# Designing a minibinder for a DUF4878 domain

This site mixes aromatic and aliphatic side chains with lysines and arginines, so a binder must cover a greasy surface while accommodating the charges around it. The target is a DUF4878 domain-containing protein from Verrucomicrobiales, and the binder has 85 residues.

Target sequence: MKYIQLLITLLLSGTSVLADKNEEISKHPATQVTFSYLKNAMGQDWEKAANLIEPLSLENLKTRYILKIKASSTFDEEIARVRKVDCANLREVEKLEPLDFYVRYHKGVQQRFKVDQEILDKILASLGVKLLSLAQDTVGGKEYCHILVRTRHSNGDKQISALDLVSLIKIDGTWKVTLNAQQPVVKKVESPPK

Starting binder: SEEEEDEELKEKGKAILEKLKERFSKMPMVANVLEQIINSDLTGKQIAKLAEALEEPMLEMDPEDDDPMPQSALKNIILIALAAV

The two are predicted to dock like this:
């Protein structure tokens, strides 16, 4: 049996029984995408994180941010919002591909906090992700997964733990992170016909 | 004393983190992480360093943004900063 031989090999390498169970569970396609997404976001590799996100989710983020820019009360406020995504004016923001918008926004946030690369490397080396719950749902013929995880990382003798919920949608046989499944949807009630 | 100085640092740092938590009360992912840090066993020195690292950059973010991207980004950065102290 292939799994029995794999377990024996892992035990010979010093891998714990709990680590072997987590590795087996983590091989589920949606779980694997979730782990990759969280690892890339925690390590601030925003290009790789964005490639794991549903394109419509990225489009919606950009559209909502452009609406925020257009709703600016002053020119100074407008320019401040434009510059948060490393652009010179609204037209440049509108021309960004949604993935590039996402990357520029996160890099802008990252730069303000000035995180040391050595600390990021330690966090990534110690990062563990434990699957707590996987729930499948089908809405309107679209397949979703909602994955609750516990993340853990260490610095010195301190262990930091957090809960995270990641929603995914299956698109053409591939799981992608979706940001739309957890947002409230506000729809305009259509007027009756004339 | 060292214990008195540490407690003073803790009180000052917690006051800053409480103000940030209140400012971001509409971002539950952020507010909850800050609450857990405020109630943690961190030393006054660690709390003060964290408050110093977070205060100015977080004030530049929009606390009224209900999109998941700003909340997730800020939560991750707080967890990274927590690891650094």

All structures and outcomes here come from a structure prediction model, and real binding may differ. Each step mutates the parent, meaning the best design so far, and is compared with it. Mutated residues always belong to the binder, and the residues they contact belong to the target.

## Helices 3 and 4

Q: Gln46 in helix 3 only brushes the target's Lys158. What follows from changing glutamine 46 to phenylalanine?

A: The mutant is expected to be a weaker binder. Phe46 finds no lasting partner, so the change probably just leaves a greasy ring exposed.

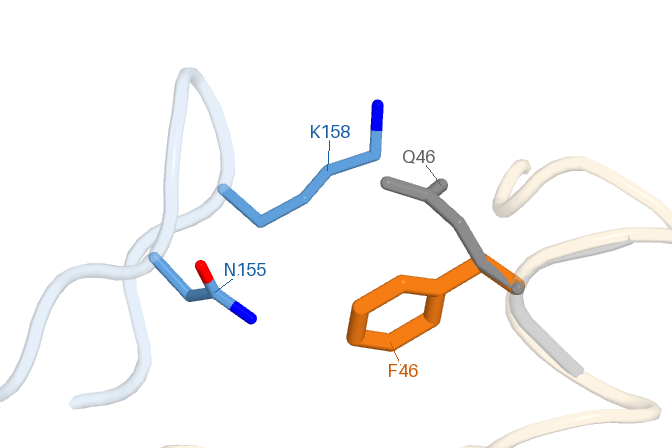
Glutamine 46 to phenylalanine near Asn155 and Lys158, with the old side chain gray, the new one orange and target residues blue. Dashes in these pictures mark polar contacts in a single prediction; the discussion ignores those that don't recur across predictions.

Q: Lys75 in helix 4 forms a salt bridge with the target's Asp164 and a hydrogen bond to the backbone of Leu163. How does lysine 75 to threonine fare?

A: Weaker binding is expected. Thr75 makes neither contact, the binder shifts, and its Asp67 loses the target's Arg64. Threonine likely lacks the reach and charge needed here.

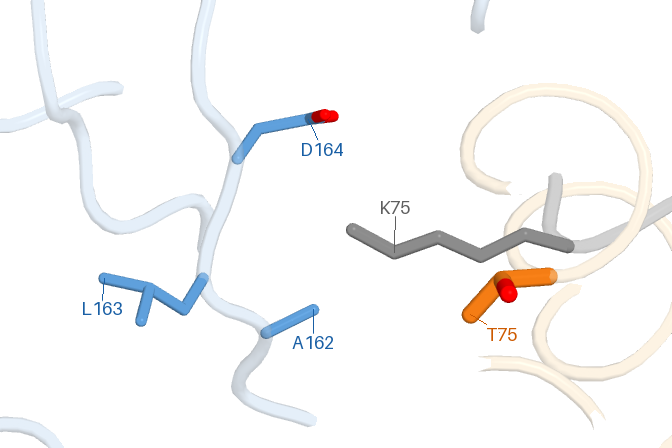
Lysine 75 to threonine beside the target's Ala162, Leu163 and Asp164.

Q: Glu60 in helix 3 pairs with the target's Arg112, while its backbone hydrogen-bonds to Lys84. What about glutamate 60 to aspartate?

A: This design is expected to be a stronger binder and becomes the parent. Both interactions persist, and the binder's Pro70 gains contact with the target's Tyr105, though its Ile77 leaves Val109. The shorter acid may hold the same salt bridge with less loss of flexibility.

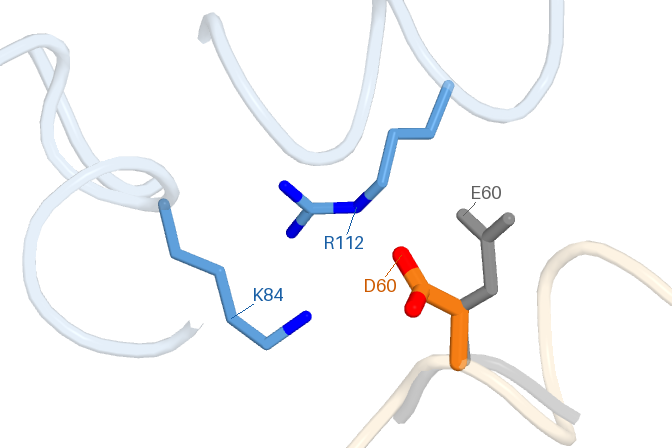
Glutamate 60 to aspartate with the target's Lys84 and Arg112.

Q: Ser72 in helix 4 has no stable partner. What does serine 72 to glutamate do?

A: It gives what is expected to be a stronger binder, and Glu72 is carried forward. The longer side chain hydrogen-bonds to the target's Tyr37 and Tyr102 and rests against His106, apparently reaching polar groups that serine cannot. The binder's Gln36 also meets the target's Leu7.

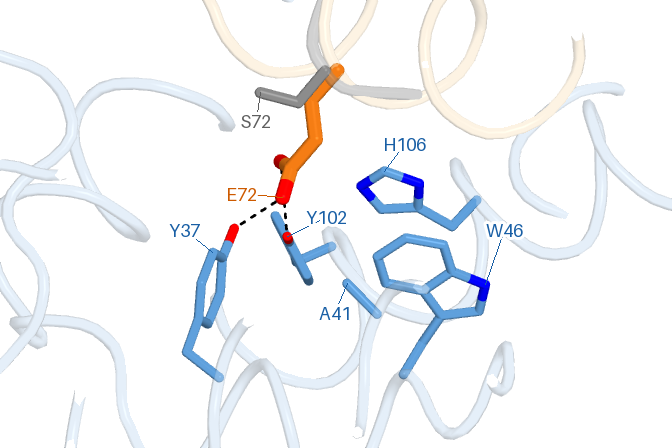
Serine 72 to glutamate among target residues including Tyr37, Tyr102 and His106.

## Helices 2 and 3 and the acidic loop

Q: Ala53 in helix 3 grazes the target's Phe113. What is the effect of alanine 53 to proline?

A: The result is expected to be a weaker binder. Pro53 likewise only grazes Phe113, and the binder's Ile80 loses the target's Val115. Proline lacks a backbone NH and may distort the helix.

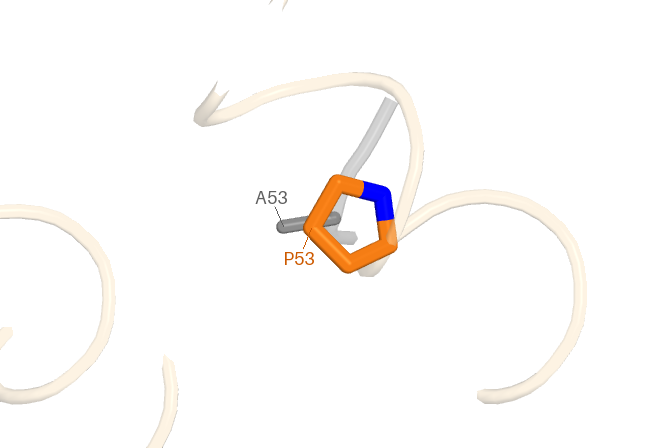
Alanine 53 to proline, with no target residue near enough to draw.

Q: Gln36 in helix 2 lies against the target's Leu7. How does glutamine 36 to valine compare?

A: Binding is expected to weaken. Val36 keeps no steady contact, perhaps because it is shorter, and its branched shape also suits helices poorly.

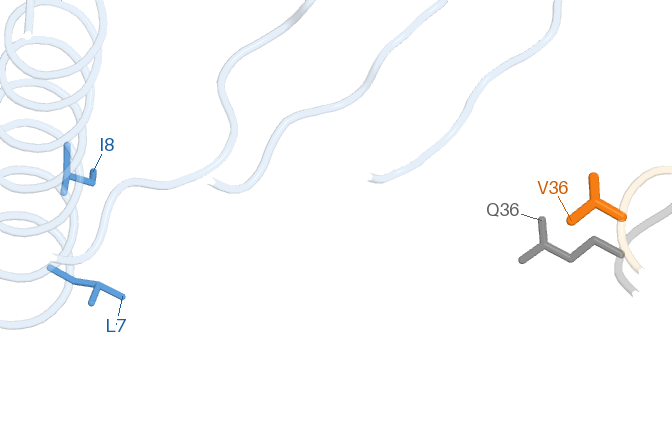
Glutamine 36 to valine near the target's Leu7 and Ile8.

Q: Glu64, in the loop between helices 3 and 4, makes slight contact with the target's Lys68. What happens with glutamate 64 to asparagine?

A: Expected binding is about the same, and the parent stays. Asn64 has no regular partner, suggesting that this charge contributes little.

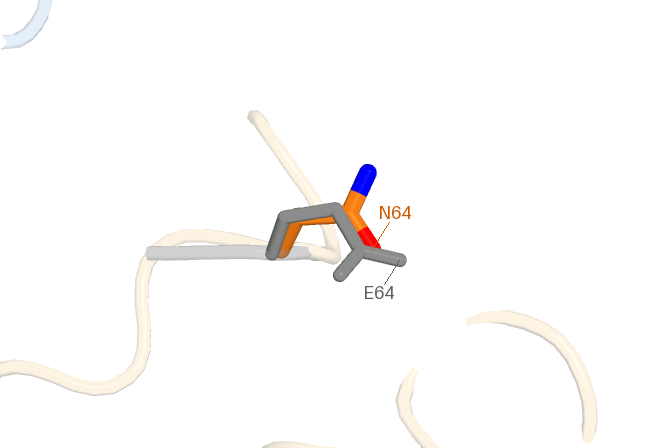
Glutamate 64 to asparagine, with no target residue close enough to show.

Q: Met61 in that loop rests on the target's Val109. What comes of methionine 61 to proline?

A: A weaker binder is expected. Pro61 leaves Val109 and merely skims Lys84, while the binder's Glu72 loses the target's Tyr102 and His106. Lost hydrophobic reach and a stiffer loop could both contribute.

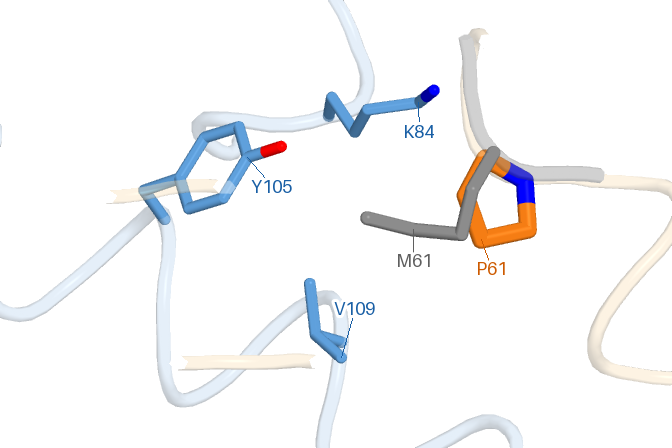
Methionine 61 to proline near the target's Lys84, Tyr105 and Val109.

## Helix 4 and the residues leading into it

Q: Glu72 contacts the target's Tyr37, Tyr102 and His106, while Asn76 hydrogen-bonds to the backbone of Ala41 and leans on Trp46. What if glutamate 72 to isoleucine is combined with asparagine 76 to serine?

A: The pair is expected to make a much weaker binder. The binder shifts, with Ile72 against the target's Leu38 and Ser76 against Met42, hydrogen-bonding to its backbone. Losing the bonds to the tyrosines is a plausible cause, but neither mutation is tested alone.

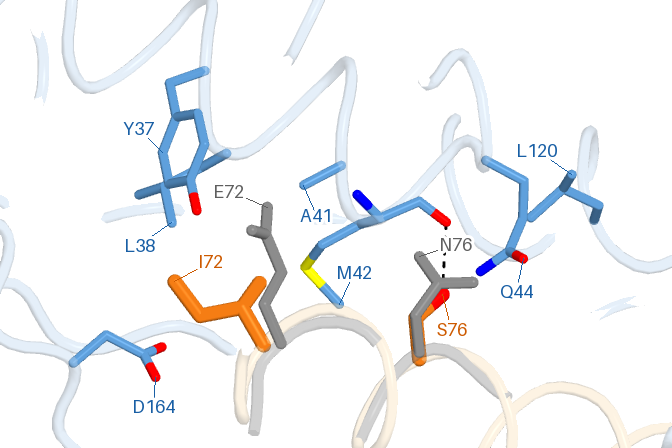
Glutamate 72 to isoleucine and asparagine 76 to serine near the target's Tyr37, Leu38, Ala41 and Met42, with the old binder overlaid on the new pose.

Q: In helix 4, Pro68 touches the target's Leu179 and Ile77 touches Phe113. How do proline 68 to glutamate and isoleucine 77 to methionine fare together?

A: The double mutant is expected to be a stronger binder, and both mutations enter the parent. Glu68 only brushes the target's Leu179 and Gln182, whereas Met77 spans Gln110, Phe113 and Val115. Flexible methionine may fill this patch better, though the credit cannot be divided.

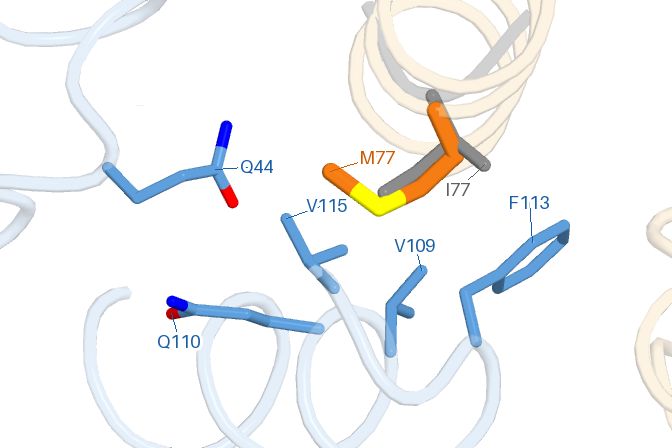
Isoleucine 77 to methionine among target residues including Gln110, Phe113 and Val115.

Q: Met69 in helix 4 nestles among the target's Leu61, Phe101, Tyr102, Tyr105 and His106, and Leu74 lies on Phe113. What follows from methionine 69 to tryptophan with leucine 74 to isoleucine?

A: Far weaker binding is expected. Trp69 loses Tyr102 and His106, and Ile74 comes off Phe113. Both sites may depend on shape as well as hydrophobicity, but either mutation could dominate.

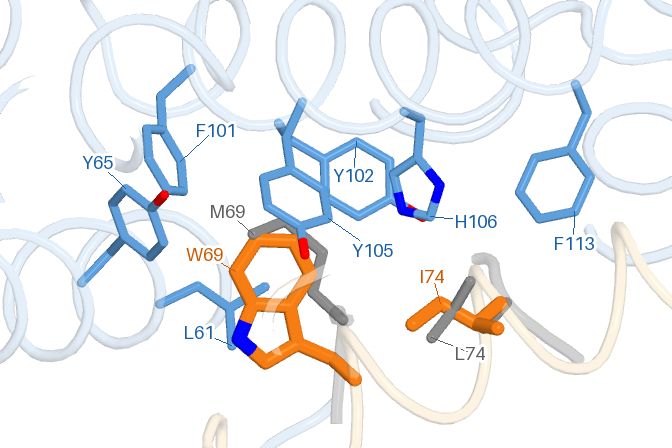
Methionine 69 to tryptophan and leucine 74 to isoleucine, with target residues including Leu61, Phe101, Tyr105 and Phe113.

Q: The backbone of Glu64 now hydrogen-bonds to the target's Lys68, and Asn76 only grazes Ala41 and Trp46. What about glutamate 64 to lysine plus asparagine 76 to arginine?

A: This design is expected to bind about as well as the parent, which is retained. Lys64 forms a salt bridge with the target's Glu77, and Arg76 lies along Ala41 and Met42. The binder's Ile80 loses the target's Gln44, so gains and losses may cancel.

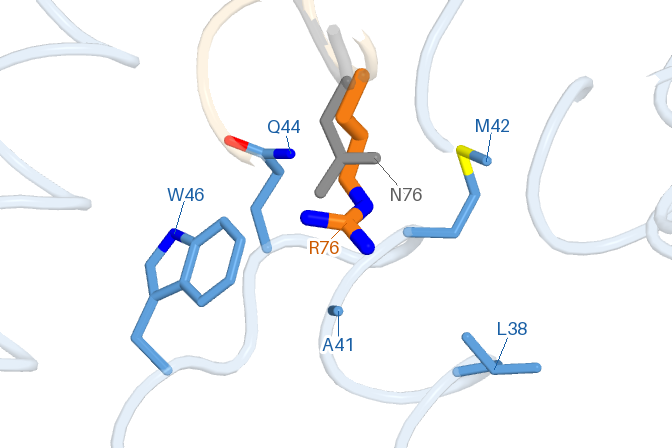
Asparagine 76 to arginine near target residues including Ala41, Met42 and Trp46.

Q: Asp60 pairs with the target's Arg112 and bonds through its backbone to Lys84. Leu79 in helix 4 lightly touches Met42, His153, Ile160 and Ala162. What results from aspartate 60 to leucine with leucine 79 to isoleucine?

A: Together they are expected to give a weaker binder. Leu60 keeps the backbone bond and touches Arg112 without a salt bridge, while Ile79 settles on Met42. The binder's Met58 and Leu74 leave the target's Phe113. The missing charge may matter, although this step does not isolate it.

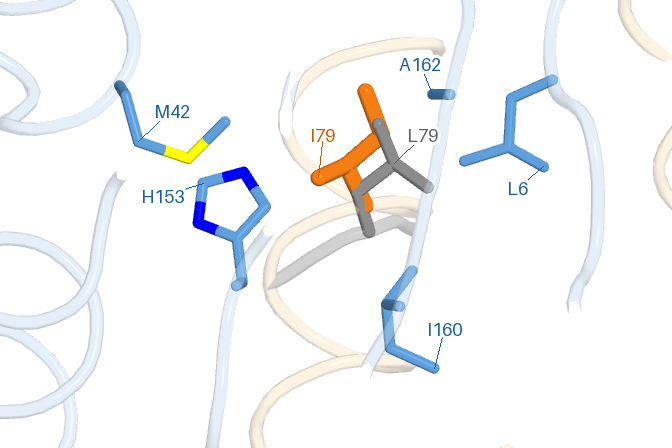
Leucine 79 to isoleucine near target residues including Met42, His153, Ile160 and Ala162.

## Around the target's Arg64, Arg112 and Phe113

Q: Met61 still rests on the target's Val109. How does methionine 61 to phenylalanine compare?

A: Little change in binding is expected, so Met61 stays. Phe61 keeps Val109 and adds Phe113, while the binder's Pro70 loses the target's Tyr105. Either large hydrophobic side chain seems to serve.

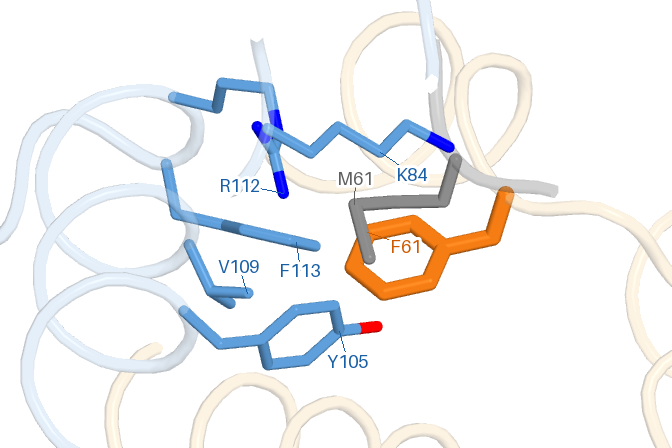
Methionine 61 to phenylalanine near target residues including Val109 and Phe113.

Q: Asp60 contacts the target's Arg112 and Lys84. What does aspartate 60 to asparagine do?

A: The mutant is expected to be a weaker binder. Asn60 makes only faint contact with either residue. Because the amide is similar in size to the acid, this points to the negative charge as what counts.

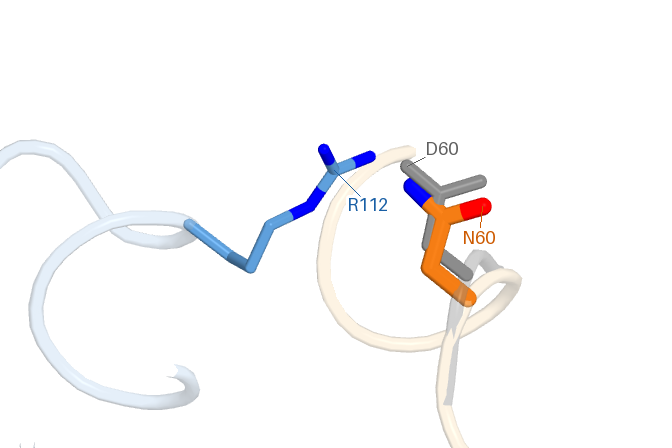
Aspartate 60 to asparagine beside the target's Arg112.

Q: Asp67 in the loop forms a salt bridge with the target's Arg64. What is the effect of aspartate 67 to arginine?

A: Expected binding is weaker. Arg67 has no stable partner, and the loop's other acids rearrange their pairings with the target's Arg81 and Lys84. Repulsion from Arg64 is a likely cause.

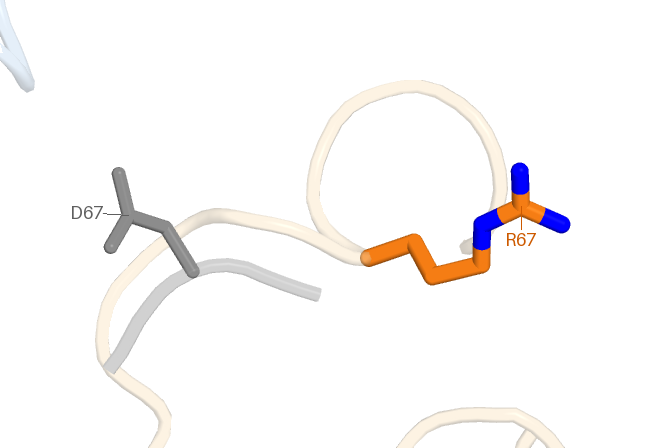
Aspartate 67 to arginine, with the old binder overlaid on the new pose and no target residue near enough to draw.

Q: Pro57 in helix 3 sits against the target's Arg112 and Phe113. What comes of proline 57 to aspartate?

A: It is expected to be a far weaker binder. Asp57 still touches both but forms no salt bridge. The binder shifts, and its Met58 and Leu74 lose Phe113. A charge probably suits this aromatic surface poorly, and proline may also help shape the helix.

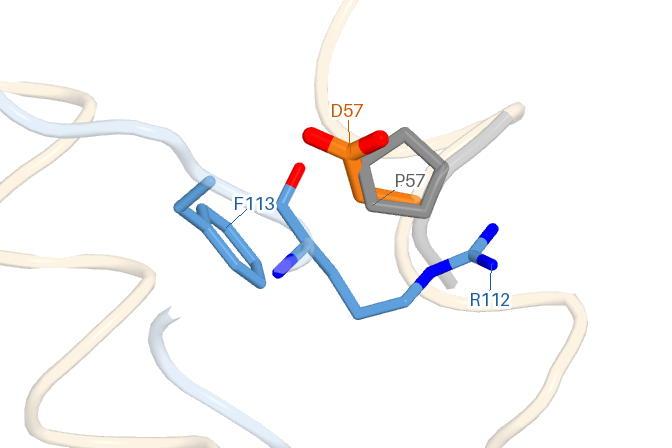
Proline 57 to aspartate against the target's Arg112 and Phe113.

## The whole interface

The best design carries Asp60, Glu68, Glu72 and Met77. It has a confidently predicted interface and is expected to be a much stronger binder than the starting design.

Its sequence: SEEEEDEELKEKGKAILEKLKERFSKMPMVANVLEQIINSDLTGKQIAKLAEALEEPMLDMDPEDDDEMPQEALKNMILIALAAV

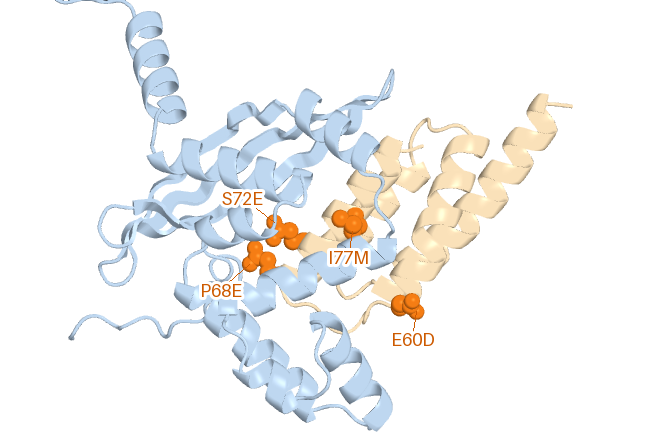
The final complex, with the target pale blue, the binder pale orange and side chains that differ from the start as orange spheres.

The predictions favor a nonpolar cover over the target's Phe113, supplied by the binder's Leu54, Pro57, Met58, Leu74 and Met77. They also favor methionine or phenylalanine at binder position 61 against the target's Val109. Met69 fills the aromatic pocket around the target's Tyr105, although the evidence for it, as for Leu74 and Met77, comes from paired mutations.

Around these patches, the predictions favor matched polar partners: Asp60 for the target's Arg112, Asp67 for its Arg64, Lys75 for its Asp164, and Glu72 for its Tyr37. Binder position 64 appears tolerant. The predictions disfavor breaking those pairings, placing aspartate at 57, introducing proline at 53 or 61, and substituting hydrophobic side chains that find no partner, as at 36 and 46.